Designing a nanobody against an HTH HARE-type domain

How can a binder cover oily side chains when charged ones sit right beside them? Burying hydrocarbon generally pays, but taking water away from a charge is costly unless a polar partner replaces it. This is the problem posed by a patch of helices, loops and a strand on the target, an HTH HARE-type domain-containing protein from Bacteroidota. Every structure and binding outcome here is a computational prediction, not a measurement.

Target sequence: MLNKLTLHEAIIEVLESKPGKKATTQEIASEINSKKLYIRKDKQQLPAYQVMMRTKLAKGRYHHLFDFMEPDIVKLKNIYTLK

Starting nanobody: QVQLVESGGGLVQAGDSLRLSCAASGRTSSLGIVGWFRQALGKEREFVAVIKLSSGKTYYTDSVKGRFTISRDNAKNTVYLQMNSLKPEDTAVYYCARSPLRTGYLAALEDIYRYWGQGTQVTVSS

Here is the predicted structure of the unmutated complex.
Amino acid sequence: MLNKLTLHEAIIEVLESKPGKKATTQEIASEINSKKLYIRKDKQQLPAYQVMMRTKLAKGRYHHLFDFMEPDIVKLKNIYTLK
Amino acid sequence: QVQLVESGGGLVQAGDSLRLSCAASGRTSSLGIVGWFRQALGKEREFVAVIKLSSGKTYYTDSVKGRFTISRDNAKNTVYLQMNSLKPEDTAVYYCARSPLRTGYLAALEDIYRYWGQGTQVTVSS
């Protein structure tokens, strides 16, 4: 309700500004929390584990947006270039 | 919660110009991007241009660079596509789309756009 972005959209916002369009799940969670890009309903800090669940798991729902590189790196897929 | 309405399409001759408009209504206070896509008969819908609403920064697909200009009027919640030197291959239904994201990297991906207009036909005869 108060969030402008869904969790996967907040992750995209973070990665867009990163070199190589990648970061660790901890870095992503920390930036989401510090910039308040996504606020949990219970107001608790977003843990790195939830970033991993959304990007790696979630029944593959977001695999067209993200690559997950073990143990903890999320990268935006690079198949959507503006060439 | 946001509605987009395109206008300005029509039938023109090769070399002519048209200006498309995309008017947004509803809850439009979010910053983000607005993109134009087009779909020719029998083809996949393709990215044309995008503008970041906060900065005015723009990106274009190669086939329209130098001929098309995307612009914004944030006070009117409207984005424009000025199409100059039109060619028959520009014939398509043109759609505007809006995303709360400010991405340039994924701007060509339809998936990131939350709201879509119904489209306006542009036909360029030779």

Residues are numbered sequentially along each chain, not by an antibody scheme. Mutations are always in the nanobody, whose binding loops are CDR1, CDR2 and CDR3. Each design is built on and compared with the current lead, initially the starting sequence.

What happens with arginine in place of Pro100, methionine in place of Leu101 and serine in place of Arg102? The modelled interaction gets weaker. In the current lead, these CDR3 residues respectively touch target Leu5, lie against the helix bearing Glu9, Ile12 and Glu13, and form a salt bridge with Glu13. The variant cannot be placed reliably, so which change matters is unknown.

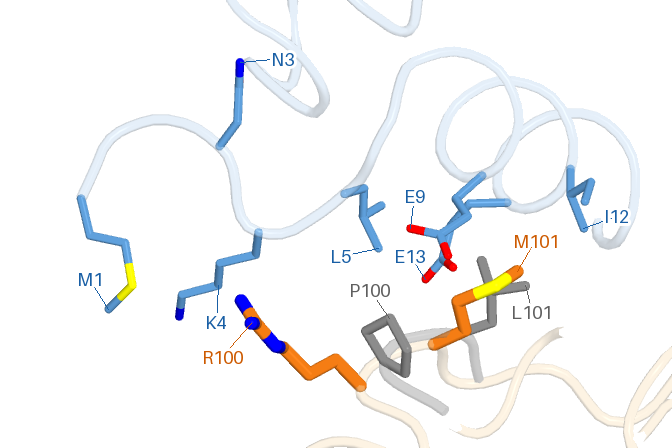
Methionine in place of Leu101 and arginine in place of Pro100 (old side chains gray, new orange) appear near target Leu5, Glu9, Ile12 and Glu13 (blue). Dashes in these pictures mark polar contacts in a single prediction; a bond that most other predictions lack is treated as absent in the text.

What about leucine in place of Tyr59, glutamine in place of Asp111 and glutamate in place of Arg114? This is expected to hurt. Tyr59 in CDR2 rests on target Leu82, Asp111 hydrogen-bonds to target His64, and Arg114 engages target Glu9 and the Lys4 backbone. The new arrangement is uncertain, but reversing the charge at 114 could repel Glu9.

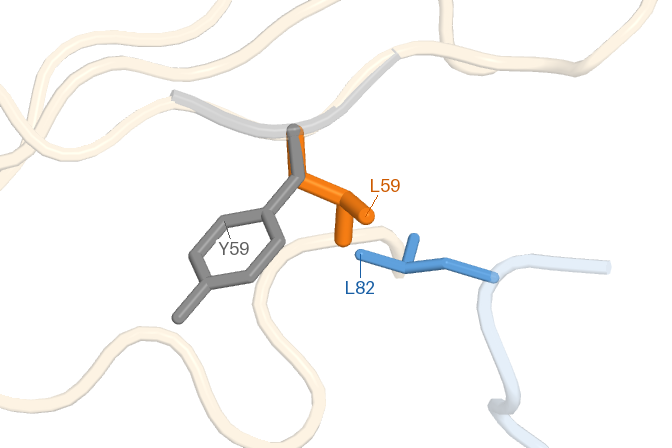
Leucine in place of Tyr59 is overlaid on the earlier pose beside target Leu82.

How does histidine in place of Tyr105 fare? It is predicted to weaken binding. This CDR3 tyrosine lies against target Lys21, Leu76, Lys77 and Asn78. A smaller, more polar ring may cover that surface poorly, although no dependable pose confirms this.

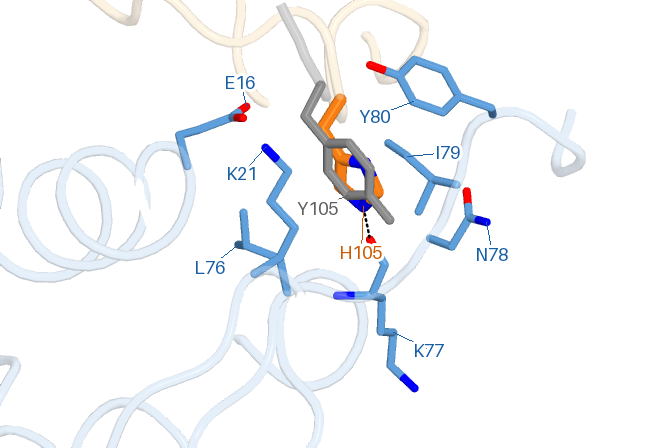
Histidine in place of Tyr105 is shown with target Lys21, Leu76, Lys77 and Asn78.

What follows from tyrosine in place of Thr103, tryptophan in place of Tyr105 and tyrosine in place of Ala108? The combination is computed to be unfavorable. Thr103 hydrogen-bonds to target Glu16, while Ala108 grazes target Tyr80. Three larger side chains might crowd CDR3, but their contacts are unresolved.

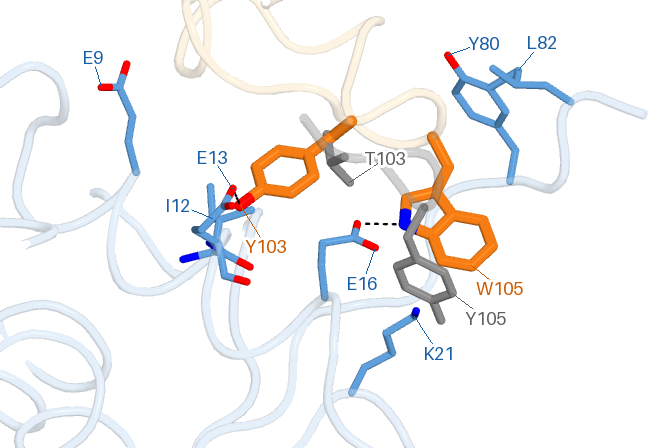
Tryptophan in place of Tyr105 and tyrosine in place of Thr103 appear with target Glu16, Lys21 and Tyr80.

And glycine in place of Ser29, leucine in place of Arg102 and phenylalanine in place of Thr103? Predicted binding weakens. Ser29 in CDR1 only brushes target Lys4, whereas the other mutations remove polar partners of target Glu13 and Glu16. Oily replacements may suit those acids badly, though the variant's placement is unclear.

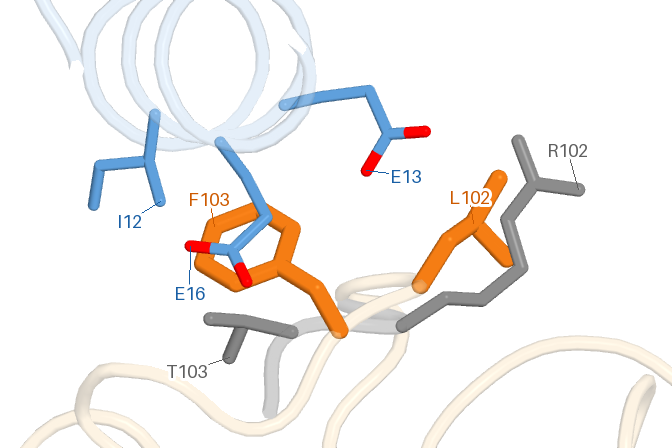
Phenylalanine in place of Thr103 and leucine in place of Arg102 appear with target Ile12, Glu13 and Glu16.

What comes of threonine in place of Ser29, isoleucine in place of Arg102 and phenylalanine in place of Leu109? These are expected to hurt. Leu109 makes only glancing contact with target Leu65, and isoleucine cannot reproduce arginine's polar link to target Glu13. No trustworthy structure emerges to separate the effects.

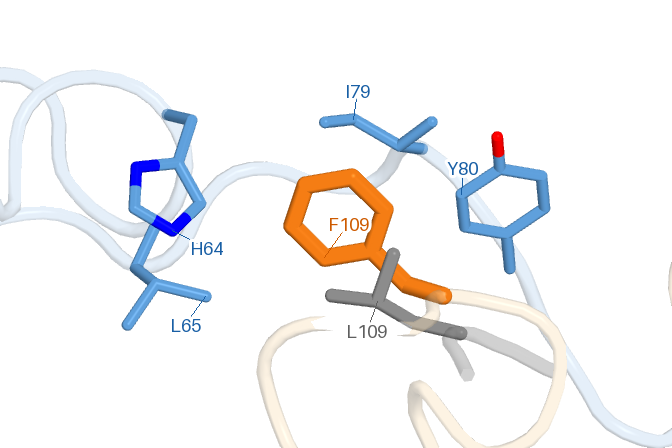
Phenylalanine in place of Leu109 is drawn with target His64, Leu65, Ile79 and Tyr80.

How about asparagine in place of Ser30 and leucine in place of both Arg102 and Gly104? The modelled interaction weakens. Ser30 has no lasting partner, and the Gly104 backbone hydrogen-bonds to target Glu16. Target Glu13 again loses its polar partner, a possible cause, but the new geometry is uncertain.

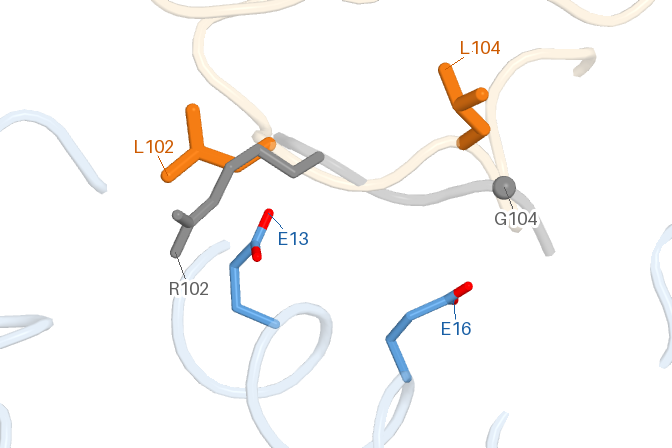
Leucines in place of Gly104 and Arg102 appear beside target Glu13 and Glu16.

What does tryptophan in place of both Ser30 and Tyr105 do, with lysine in place of Leu106? The set is computed to be unfavorable. Leu106 sits against target Ile12, where a charge could be costly to bury. Without a reliable pose, that remains an inference.

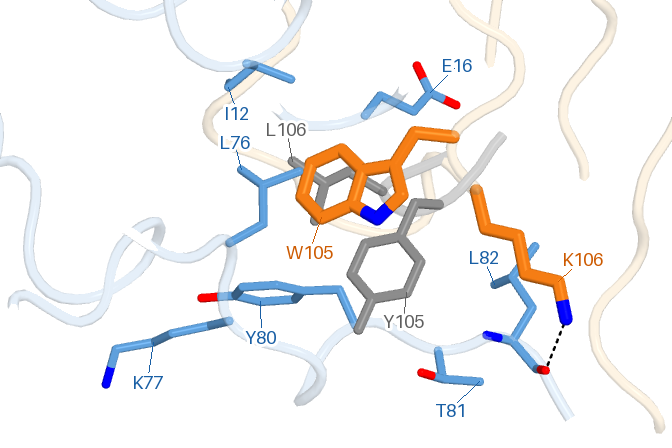
Tryptophan in place of Tyr105 and lysine in place of Leu106 appear with target Ile12, Leu76 and Tyr80.

What of tyrosine in place of Leu106, arginine in place of Leu109 and histidine in place of Arg114? They are predicted to weaken binding. The new contacts cannot be established, but a short, mostly neutral histidine is unlikely to preserve the salt bridge to target Glu9, and both leucines give way to more polar residues.

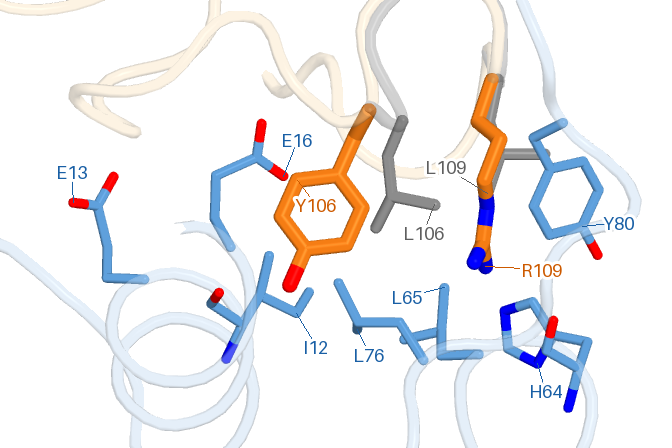
Tyrosine in place of Leu106 and arginine in place of Leu109 are overlaid on the earlier pose near target Ile12 and Leu65.

What happens with phenylalanine in place of Tyr59, histidine in place of Arg102 and glutamate in place of Asp111? The modelled interaction gets stronger, and this design becomes the current lead. His102 replaces the salt bridge to target Glu13 with packing and hydrogen bonds from both side chain and backbone, suggesting that this acid needs no opposing charge. Glu111 keeps the bond to target His64, while Phe59 leaves target Leu82 and grazes Tyr80. Elsewhere, Tyr105 gains a backbone-to-backbone hydrogen bond with target Ile79, and Leu106 reaches target Leu65. No single mutation can take the credit.

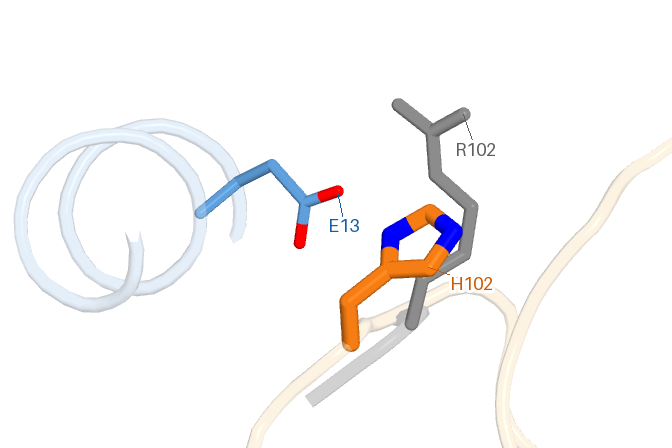
Histidine in place of Arg102 is shown beside target Glu13.

How do tryptophan in place of Arg98 and leucine in place of both Gly104 and Ile112 fare? They are predicted to strengthen binding greatly, and all three CDR3 mutations are kept. Positions 98 and 112 previously had no steady partner; now Trp98 brushes target Asn3 and Leu112 rests on target Ile12. The backbone at 104 switches its hydrogen bond from target Glu16 to Tyr80, which also gains one from the binder's Ala108 backbone. Glu16 loses some other CDR3 contacts but acquires a salt bridge with Lys52 of CDR2, as Thr103 shifts its packing to Ile12. This broad rearrangement plausibly explains the gain, since Leu104 also appears in an earlier, less favorable combination.

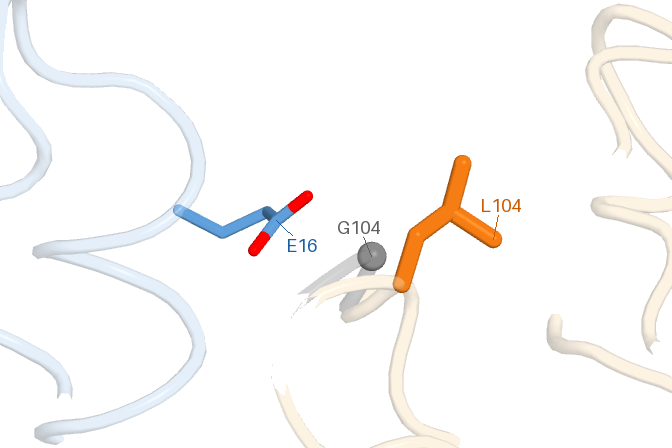
Leucine in place of Gly104 is shown beside target Glu16.

What about tyrosine in place of Pro100, leucine in place of Ala107 and lysine in place of Arg114? These are expected to hurt badly. The original residues contact target Leu5, Tyr80, and Lys4 and Glu9, respectively. Lysine keeps arginine's charge but not its hydrogen-bonding geometry, and losing proline may loosen the loop, though no credible pose tests either idea.

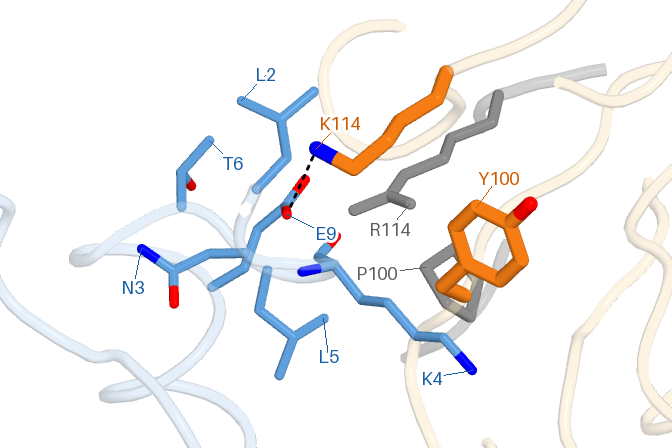
Lysine in place of Arg114 and tyrosine in place of Pro100 appear with target Lys4, Leu5 and Glu9.

What does glutamine in place of Leu31 do? It is expected to help, and it joins the current lead. Neither residue at this CDR1 position holds a steady target contact, and Thr103 loses its hydrogen bond to target Glu16. The contacts do not explain the gain.

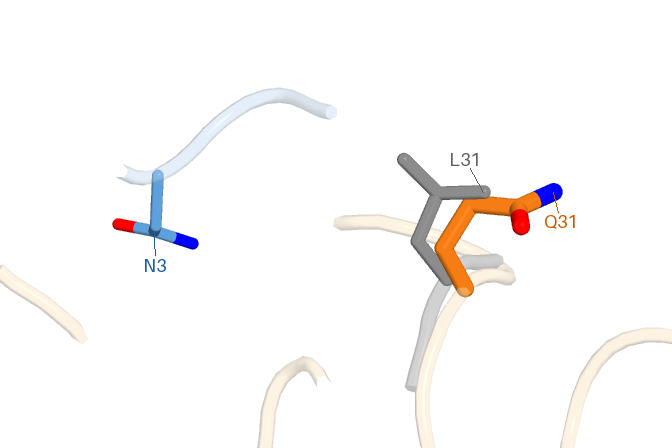
Glutamine in place of Leu31 is drawn with target Asn3.

And serine in place of Thr28, tryptophan in place of Tyr105 and alanine in place of Leu106? The modelled interaction gets much weaker. Position 28 stays off the interface, but the nanobody shifts. Trp105 contacts target Ile12, Leu76 and Tyr80, abandoning Lys21, Lys77 and Asn78. Leu106 covers target Ile12, Leu65 and Leu76, whereas alanine touches only Tyr80. That lost packing and the broken Lys52 salt bridge probably outweigh new hydrogen bonds to target Asn3.

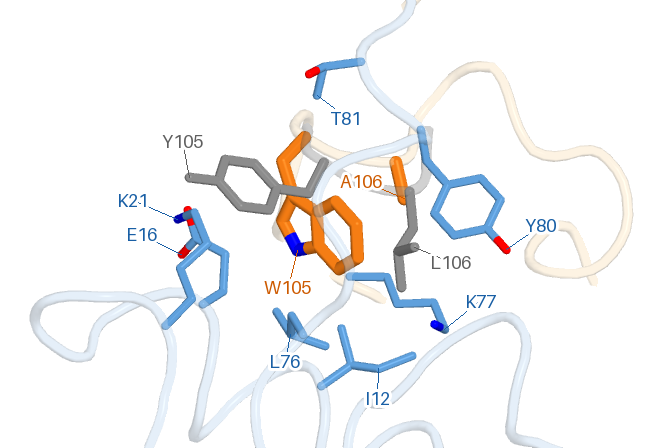
Tryptophan in place of Tyr105 and alanine in place of Leu106 appear with target Ile12, Lys21, Leu76 and Tyr80.

What comes of lysine in place of Arg27, glutamate in place of Leu101 and asparagine in place of His102? The result is computed to be strongly unfavorable. Arg27 has no stable partner, but Leu101 lies beside target Glu9 and Glu13, which would probably repel another acid. The His102 bonds to Glu13 may also suffer, although the new complex is poorly defined.

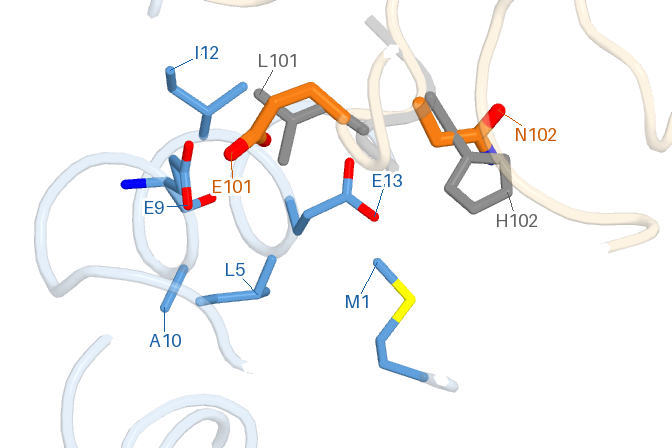
Glutamate in place of Leu101 and asparagine in place of His102 are overlaid on the earlier pose near target Glu9, Ile12 and Glu13.

How about alanine in place of Ser29, valine in place of Tyr105 and aspartate in place of Ala107? Predicted binding weakens sharply. Position 29 has no steady contact either way. In a shifted pose, Val105 touches only target Ile79, and Asp107 trades a backbone bond to target Tyr80 for packing there and hydrogen bonds to Thr81. The Lys52 salt bridge and the Leu104 bond to Tyr80 also vanish, so the new contacts apparently cannot repay the losses.

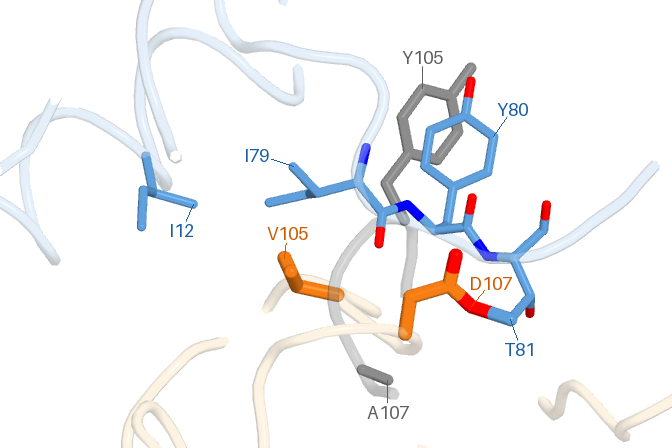
Valine in place of Tyr105 and aspartate in place of Ala107 appear near target Ile79, Tyr80 and Thr81, with the old binder overlaid on the new pose.

What does tyrosine in place of Leu109 do? It is predicted to weaken binding greatly. Leucine rests on target Ile79; tyrosine keeps that contact, adds target His64 and Leu65, and hydrogen-bonds to the His64 backbone. However, Lys52, Leu106 and Ala107 lose their links to target Glu16, Leu76 and Tyr80, respectively. The larger ring seems to gain local contacts at the expense of the wider fit.

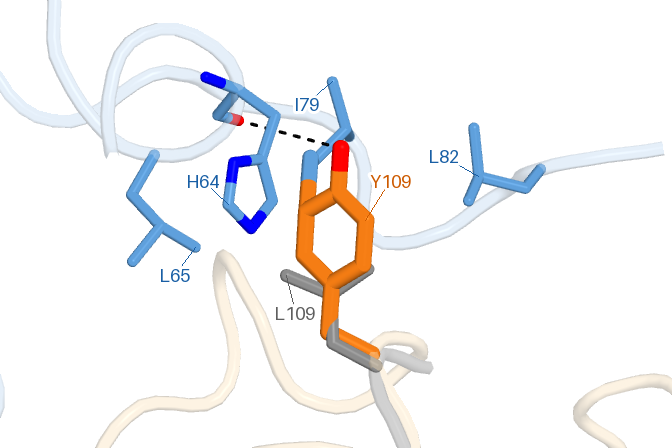
Tyrosine in place of Leu109 is shown with target His64, Leu65 and Ile79.

The best design overall carries Gln31, Phe59, Trp98, His102, Leu104, Glu111 and Leu112. Its interface is modelled with confidence, and its predicted binding is far stronger than that of the starting nanobody.

Final sequence: QVQLVESGGGLVQAGDSLRLSCAASGRTSSQGIVGWFRQALGKEREFVAVIKLSSGKTFYTDSVKGRFTISRDNAKNTVYLQMNSLKPEDTAVYYCAWSPLHTLYLAALEELYRYWGQGTQVTVSS

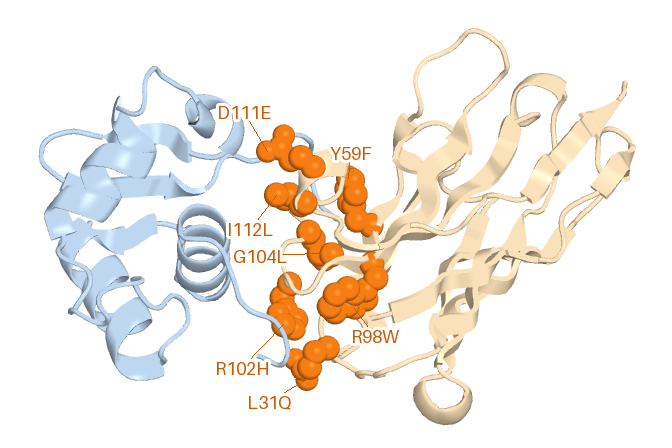
The final complex has the target in pale blue and the binder in pale orange, with mutated side chains as orange spheres.

The predictions favor an interface carried by CDR3. Aliphatic side chains at 101, 106 and 112 gather around target Ile12, with Pro100 on target Leu5, Leu109 on target Ile79 and Tyr105 across target Lys21 and Leu76 to Asn78. Polar partners complete the fit: Arg114 for target Glu9, His102 for Glu13, Lys52 for Glu16 and Glu111 for His64. Target Tyr80 is held by the binder's backbone at 104, 107 and 108 and by the Phe59 ring. Gln31 is also favored, for reasons the contacts leave open.

The predictions most directly disfavor histidine at 105 and tyrosine at 109. Combined mutations also caution against other replacements of Tyr105, Leu106 or Arg114, an acid at 101, and oily residues at 102. Above all, they favor preserving the whole network of contacts over adding more at any one position.